Client: How does a binder grip a surface where acidic side chains sit beside aromatic rings and polar amides? My target is a DUF2642 domain-containing protein from Bacillaceae, possibly just one domain of it.

The target sequence is: MTYSFLEEETIYNAMETNSSVSFYVFDHLALGETIITGKTIFIDYNNKHFRLVKDTTEEILYLPFSMISKITK

My starting design, a 93-residue minibinder, is: SLVFDPKDFDNLSPEDQARRKKLIRRHLARRREILEKAKEEGRPLTEQEKQMLKNHKGNLKQFVIDKLGVTEEEVNAMDSDELEALIEELLAQ

Structure prediction before any mutation:
């Protein structure tokens, strides 16, 4: 499981309002946690990733559920 | 070419089907609220509202694609009233 019920409402509310959220991402190669902030445009339950537009670059990122430890507003 | 493979929605677990339908209902409701508010206030949509509506519509279209296995071109040819009516029908299933 990659997110909780509380995080689900956080992401749904942000999507409805076109607002950014912060994804706390563990990267084994970097041996640490990073924060990616962006607007989620789609939740792909089949492929188990978020499709988001990064705030800093406006690039589209496909962020797997399995890499995420926490989602905050 | 077309991948006329099965409806991706049906491959979801029951829990994920419910989650997706809940999200689709929220997109539909929010879209209606934005449009109704602008109409009530007699004003054009703001740029933020336009972006929100674009995102909502995109999610609605993808739901139809995943539920029925139609092409993006077929969904893009639908007007908003047709899309909305189809969404309501699919959600009732």
């Amino acid at each position: 499981m990659t997110y909780s019920f509380l995080e689900e409402e956080t992401i749904y509310n942000a999507m409805e309002t076109n607002s950014s959220v912060s994804f706390y991402v563990f990267d084994h190669l970097a041996l640490g946690e990073t924060i990616i902030t962006g607007k989620t445009i789609f939740i792909d339950y089949n492929n188990k990733h978020f499709r988001l537009v990064k705030d800093t670059t406006e690039e589209i990122l496909y962020l797997p559920f399995s890499m995420i430890s926490k989602i905050t507003k | 070419s077309l991948v006329f493979d099965p409806k991706d929605f049906d491959n979801l677990s029951p829990e994920d089907q419910a989650r997706r339908k809940k999200l689709i209902r929220r997109h539909l409701a929010r879209r209606r609220e934005i449009l109704e508010k602008a109409k009530e206030e007699g004003r054009p949509l703001t740029e933020q509202e336009k972006q929100m509506l674009k995102n909502h519509k995109g999610n609605l279209k993808q739901f139809v694609i995943d539920k029925l296995g139609v092409t993006e071109e077929e969904v893009n040819a639908m007007d908003s009233d047709e899309l909305e009516a189809l969404i309501e029908e699919l959600l009732a299933q």

Consultant: It has to cover the oily patches while replacing the water that polar groups lose on burial. Every structure and binding outcome here is a computed prediction, not a measurement.

Client: The first candidate is Met52Ala. In the binder's second helix, Met52 rests against target Thr17 and Asn18.

Consultant: The calculation disfavors it and finds no reliable binding arrangement. Alanine is probably too short to fill the space methionine occupies. The starting design remains the current lead.

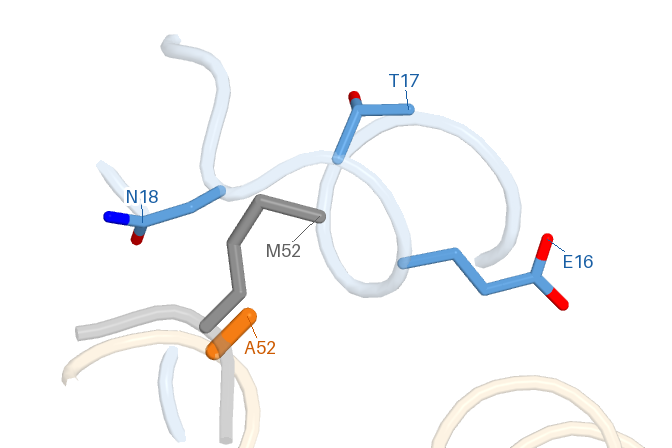
Met52Ala near target Glu16, Thr17 and Asn18, with the old side chain gray, the new one orange and target residues blue. In every panel, a dashed line is a polar contact in that particular model; the text goes by what most predictions agree on, which may be fewer bonds.

Client: What about Asp8Glu? This binder loop residue makes a backbone hydrogen bond to target Asn46.

Consultant: It is predicted to be tolerated, with no gain, so Asp8 stays. The bond persists, as one would expect of a backbone contact when only the side chain lengthens.

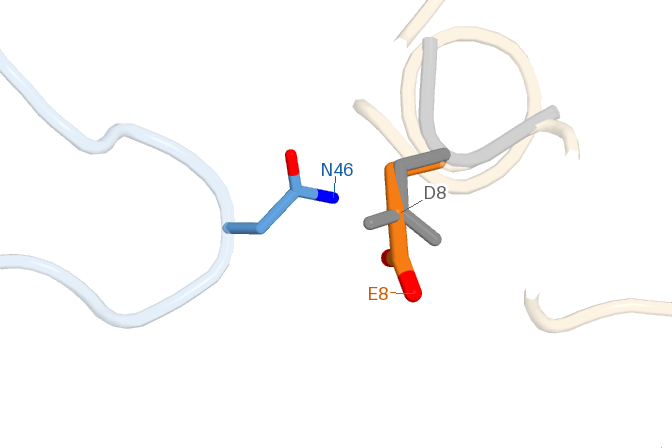
Asp8Glu beside target Asn46.

Client: In the second helix, His56 lies against target Glu16 and hydrogen-bonds to its backbone. How does His56Phe fare?

Consultant: It is predicted to boost binding and becomes the current lead. Phenylalanine gives up the hydrogen bond but still covers Glu16, perhaps fitting its carbon atoms better. Elsewhere, binder Gln48 meets target Asn18, while binder Asn55 loses its bond to Asn18 and binder Arg20 leaves target Phe42.

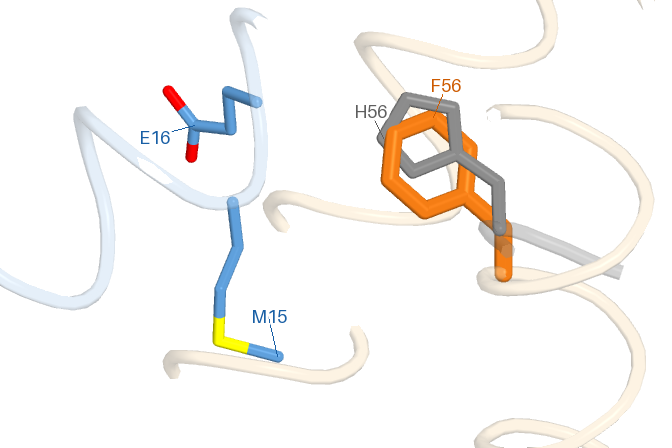
His56Phe with target Met15 and Glu16.

Client: And Arg20Gln, in the first helix, where arginine leans on target Tyr45?

Consultant: The predicted effect is neutral, and it is not kept. Glutamine still reaches Tyr45, suggesting that this contact needs no charge. Target Asn46 switches its hydrogen bond from binder Asp8 to binder Asp66.

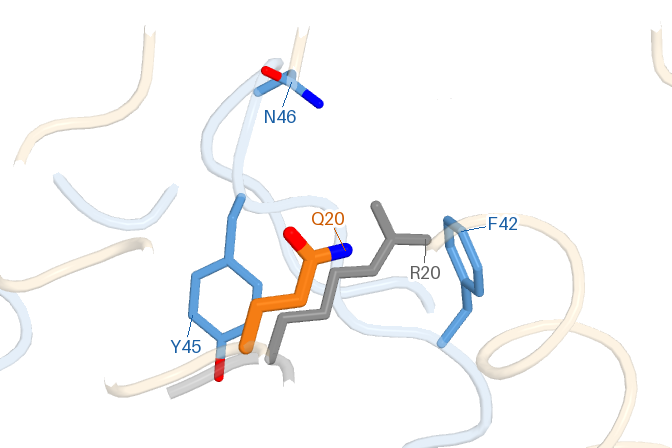
Arg20Gln near target Phe42, Tyr45 and Asn46.

Client: One candidate combines Arg19Ile, Arg20Thr and Gln48Met. Both arginines touch target Tyr45, Arg19 has a backbone hydrogen bond with target Tyr12, and Gln48, in the second helix, touches target Asn18.

Consultant: The set is strongly disfavored by the calculation and is dropped. No dependable complex emerges. Isoleucine and threonine branch close to the backbone and may unsettle the helix, but no single substitution can be blamed.

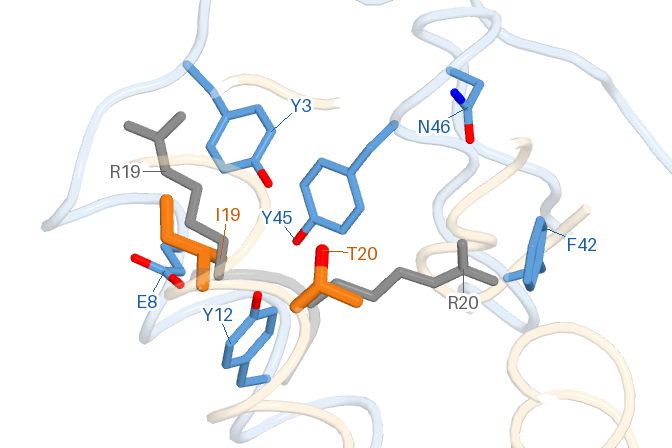
Arg19Ile and Arg20Thr, overlaid on the earlier design's pose, near target Glu8, Tyr12 and Tyr45.

Client: Next come Asp16Arg, Arg26His and Gln48Tyr together. In the first helix, Asp16 touches target Tyr45 and pairs with target Lys48. Binder Arg26 forms salt bridges with target Glu9 and Glu16, lies against Tyr12 and Glu16, and hydrogen-bonds to Asn13. Gln48 meets target Asn18.

Consultant: This is predicted to be severely damaging, so the current lead stands. The binder has no trustworthy placement. Putting a positive charge near Lys48 and removing one near the glutamates could both hurt, though the effects are not separated here.

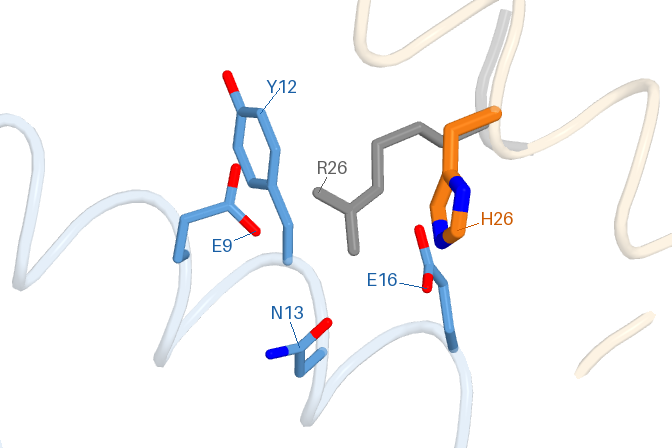
Arg26His, overlaid on the earlier design's pose, with target Glu9, Tyr12, Asn13 and Glu16.

Client: What if Arg20Ala trims the side chain resting on target Tyr45?

Consultant: Predicted binding is about the same, and arginine stays. Even alanine touches Tyr45, so the long side chain apparently adds little.

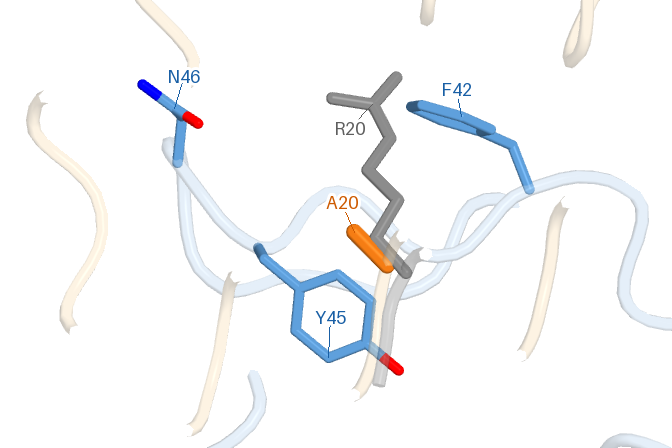
Arg20Ala near target Phe42, Tyr45 and Asn46.

Client: And Arg20Met, at that same Tyr45 contact?

Consultant: It too is predicted to be tolerated, without displacing the current lead. Methionine keeps the contact, while binder Asp8 loses its bond to target Asn46. A greasier side chain seems to buy nothing here.

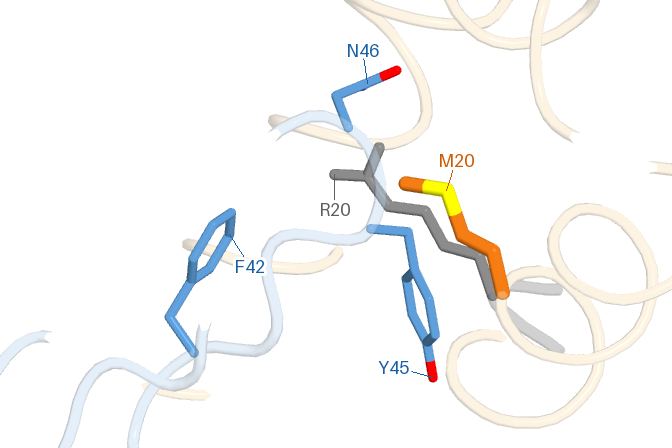
Arg20Met beside target Phe42, Tyr45 and Asn46.

Client: Arg26Tyr alone replaces the arginine that engages target Glu9, Tyr12, Asn13 and Glu16. What happens?

Consultant: The calculation heavily disfavors it and cannot place the binder with confidence. A rigid, neutral ring presumably cannot stand in for a flexible cation spanning the glutamates. Arg26 is retained.

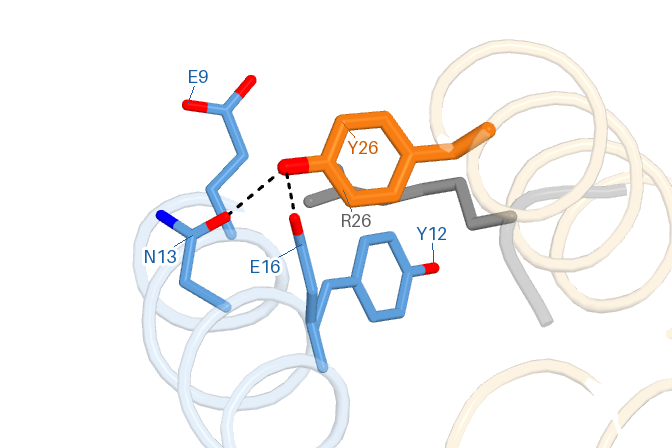
Arg26Tyr among target Glu9, Tyr12, Asn13 and Glu16.

Client: Its neighbor in the helix, His27, touches target Met15. How about His27Leu?

Consultant: That is predicted to be advantageous and is carried forward. Leucine contacts target Glu16 instead, and binder Gln48 slips away from target Asn18. The contacts do not clearly explain the gain; leucine may help by stabilizing the helix.

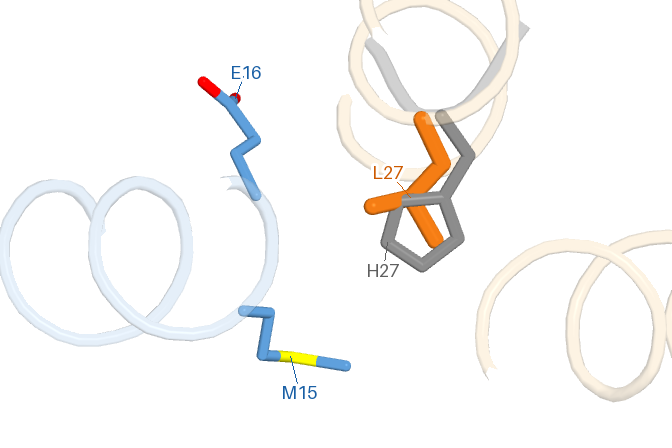
His27Leu with target Met15 and Glu16.

Client: What does Arg26Met do in place of the arginine's salt bridges, its bond to target Asn13 and its contact with target Tyr12?

Consultant: It is predicted to diminish binding sharply and is discarded. Only the Tyr12 contact survives. Methionine is long and flexible but uncharged, which suggests that arginine's charged, hydrogen-bonding tip is what matters.

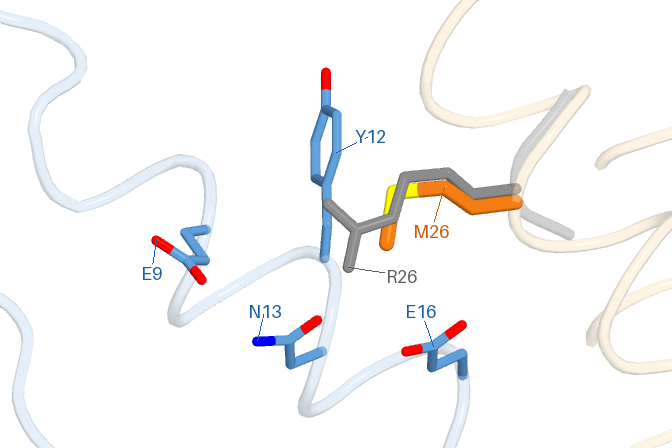
Arg26Met among target Glu9, Tyr12, Asn13 and Glu16.

Client: Binder Gln48 now only grazes target Thr17. What comes of Gln48Asn?

Consultant: It is favored by the calculation and joins the current lead. Asn48 hydrogen-bonds to target Asn18, probably because the shorter side chain positions its amide better and has less freedom to lose.

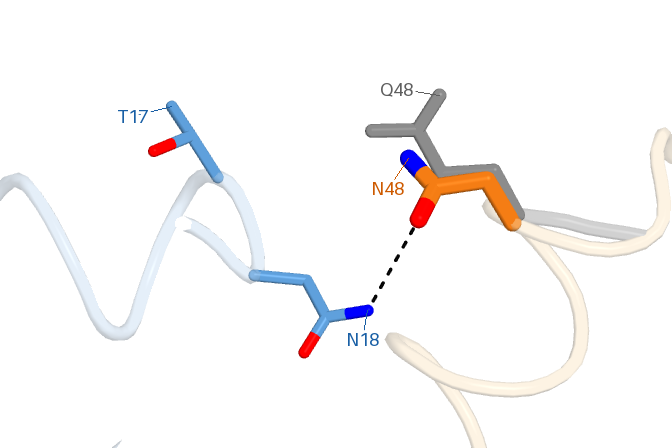
Gln48Asn beside target Thr17 and Asn18.

Client: In the second helix, Asn59 hydrogen-bonds to the backbone of target Ile41 and touches target Phe42. What about Asn59Gln?

Consultant: The prediction barely moves, so it is not adopted. Glutamine keeps Phe42 and bonds to the backbone of target Ile43 instead. Binder Leu23 trades target Met15 for Ile43 and Tyr45, while binder Asp16 and Leu27 lose target Tyr45 and Glu16, respectively. Gains and losses may cancel.

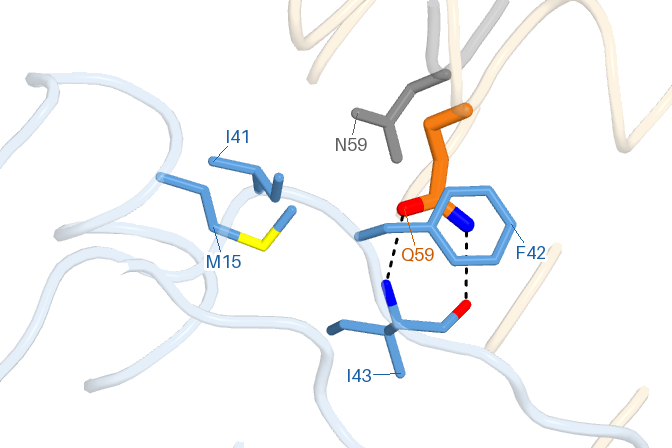
Asn59Gln with target Ile41, Phe42 and Ile43.

Client: And Lys22Arg? This first-helix lysine forms a salt bridge with target Glu8 and rests on target Tyr12.

Consultant: It is predicted to be tolerated, leaving the current lead unchanged. Arginine preserves the salt bridge but not the Tyr12 contact, so either cation seems to serve.

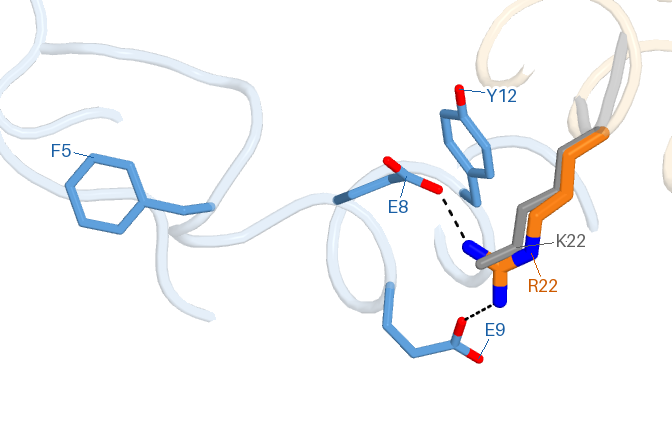
Lys22Arg near target Glu8, Glu9 and Tyr12.

Client: Asn48His changes the residue that hydrogen-bonds to target Asn18. How does it compare?

Consultant: It is predicted to diminish binding, and Asn48 stays. Histidine merely brushes target Thr17 and Asn18, although binder Asn55 picks up a bond to Asn18. Like glutamine, the ring seems to miss the geometry asparagine achieves.

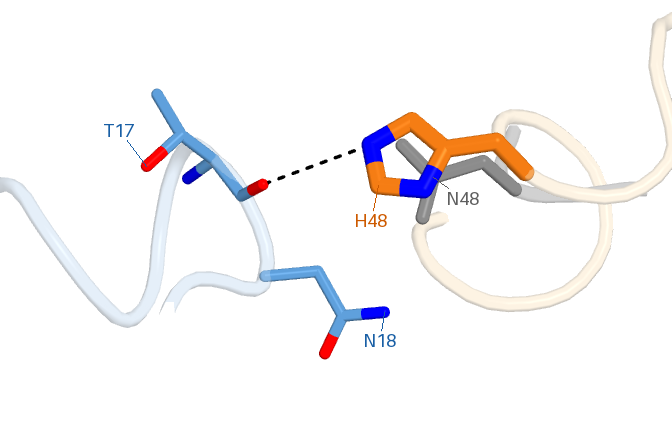
Asn48His beside target Thr17 and Asn18.

Client: What of Asn59Glu, where asparagine meets target Phe42 and the Ile41 backbone?

Consultant: The calculation strongly disfavors it, so it is set aside. Glutamate touches target Met15 and Phe42 and bonds to the Ile43 backbone. Binder Asp16 pairs with target Lys48, binder Arg19 touches target Glu8, and binder Leu27 leaves target Glu16. Since similarly shaped glutamine is tolerated, the likely cost is a negative charge partly buried among nonpolar groups.

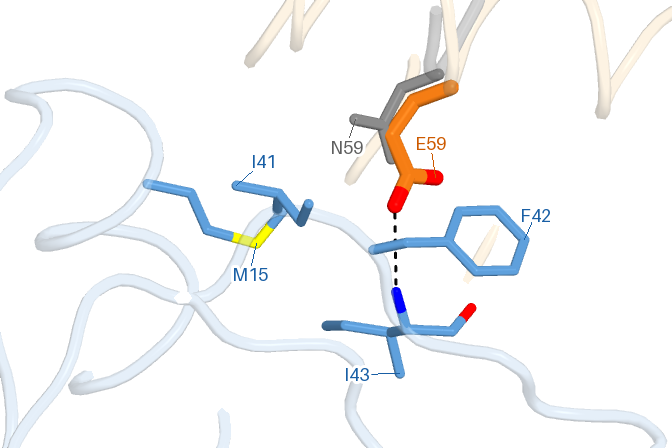
Asn59Glu with target Met15, Ile41, Phe42 and Ile43.

Client: Consider Arg20Asn, Gln51Tyr and Met52Gln together. Arg20 touches target Tyr45, Gln51 in the second helix skims target Asn18, and Met52 covers target Thr17 and Asn18.

Consultant: The combination is predicted to be very damaging and is not kept. Asn20 holds Tyr45, and Tyr51 and Gln52 both touch Asn18, but position 52 loses Thr17, amid other shifts along the first helix. Losing methionine is a plausible cause, given Met52Ala, but this candidate does not isolate it.

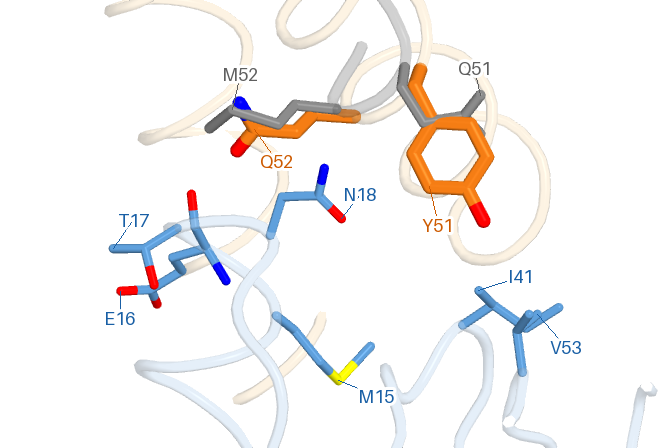
Met52Gln and Gln51Tyr near target Glu16, Thr17 and Asn18.

Client: Another candidate joins Asp8Lys, Lys22Arg and Asn59Gln. On the target, Asp8 has its backbone bond to Asn46, Lys22 meets Glu8 and Tyr12, and Asn59 meets Ile41 and Phe42.

Consultant: Together they are predicted to boost binding, and all enter the current lead. Lys8 keeps the backbone bond, Arg22 pairs with Glu8, and Gln59 touches Phe42 and bonds to the target's Ile43 backbone. Binder Leu23 gains target Ile43 and Tyr45, while binder Asp16 and Arg19 leave Tyr45 and binder Arg26 loses target Asn13. Lys22Arg and Asn59Gln are each neutral alone, so the gain may reflect Lys8's charge suiting an acidic target, or cooperation among the substitutions.

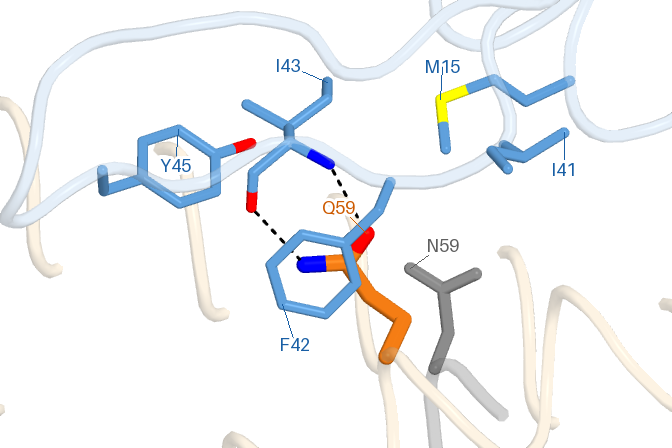
Asn59Gln with target Ile41, Phe42, Ile43 and Tyr45.

Client: And Gln59Phe, replacing that glutamine against target Phe42 and the Ile43 backbone?

Consultant: It is predicted to diminish binding greatly, so Gln59 stays. The ring touches target Met15, Ile41 and Phe42 but offers no hydrogen bond. Binder Arg19 regains target Tyr45, yet binder Leu23 loses Ile43 and Tyr45, and binder Asn55 loses Ile41. The bulk probably disturbs its neighbors while leaving the target backbone without a partner.

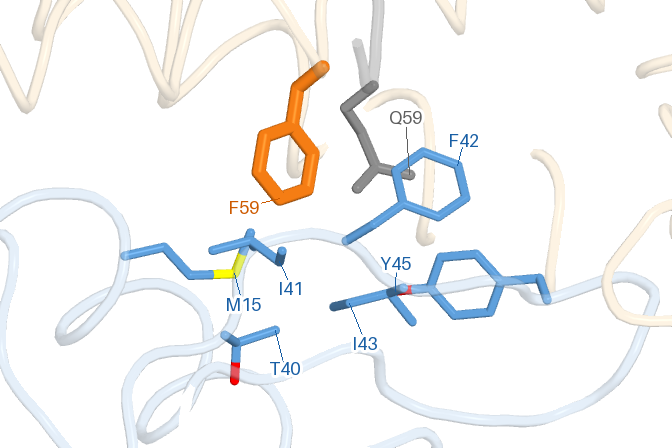
Gln59Phe among target Met15, Ile41, Phe42 and Ile43.

Client: Which design is best overall?

Consultant: The one carrying Asp8Lys, Lys22Arg, His27Leu, Gln48Asn, His56Phe and Asn59Gln. The calculation favors it far above the start and models its interface with confidence.

Its sequence is: SLVFDPKKFDNLSPEDQARRKRLIRRLLARRREILEKAKEEGRPLTENEKQMLKNFKGQLKQFVIDKLGVTEEEVNAMDSDELEALIEELLAQ

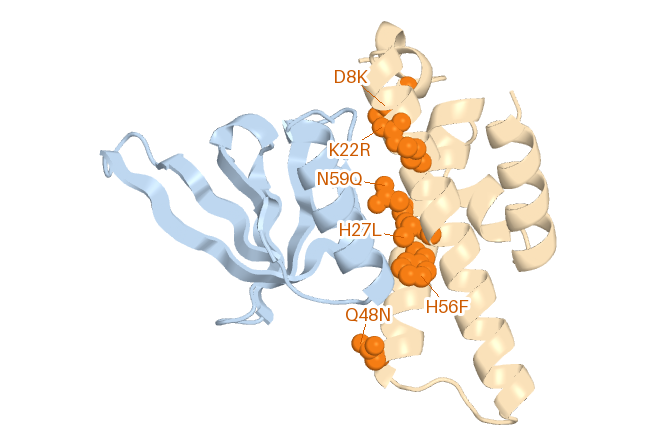
The whole final complex, with the target pale blue, the binder pale orange and side chains that differ from the start as orange spheres.

Client: So what does this target want from a binder?

Consultant: The predictions favor positive charge along the first helix, above all Arg26 between target Glu9 and Glu16, with Arg19 and a cation at 22 facing target Glu8. Binder Leu23 covers target Tyr12, Met15, Ile43 and Tyr45, though no candidate varies it. The predictions also prefer nonpolar Leu27 and Phe56 to histidines, methionine at 52 over target Thr17 and Asn18, a short amide at 48 for Asn18, and a neutral amide at 59 for the target's strand backbone.

Binder position 20 appears permissive, and position 8 keeps its backbone bond with either charge. The changes the predictions warn against are replacing Arg26, shrinking Met52, putting histidine at 48, and placing an acid or a bulky ring at 59.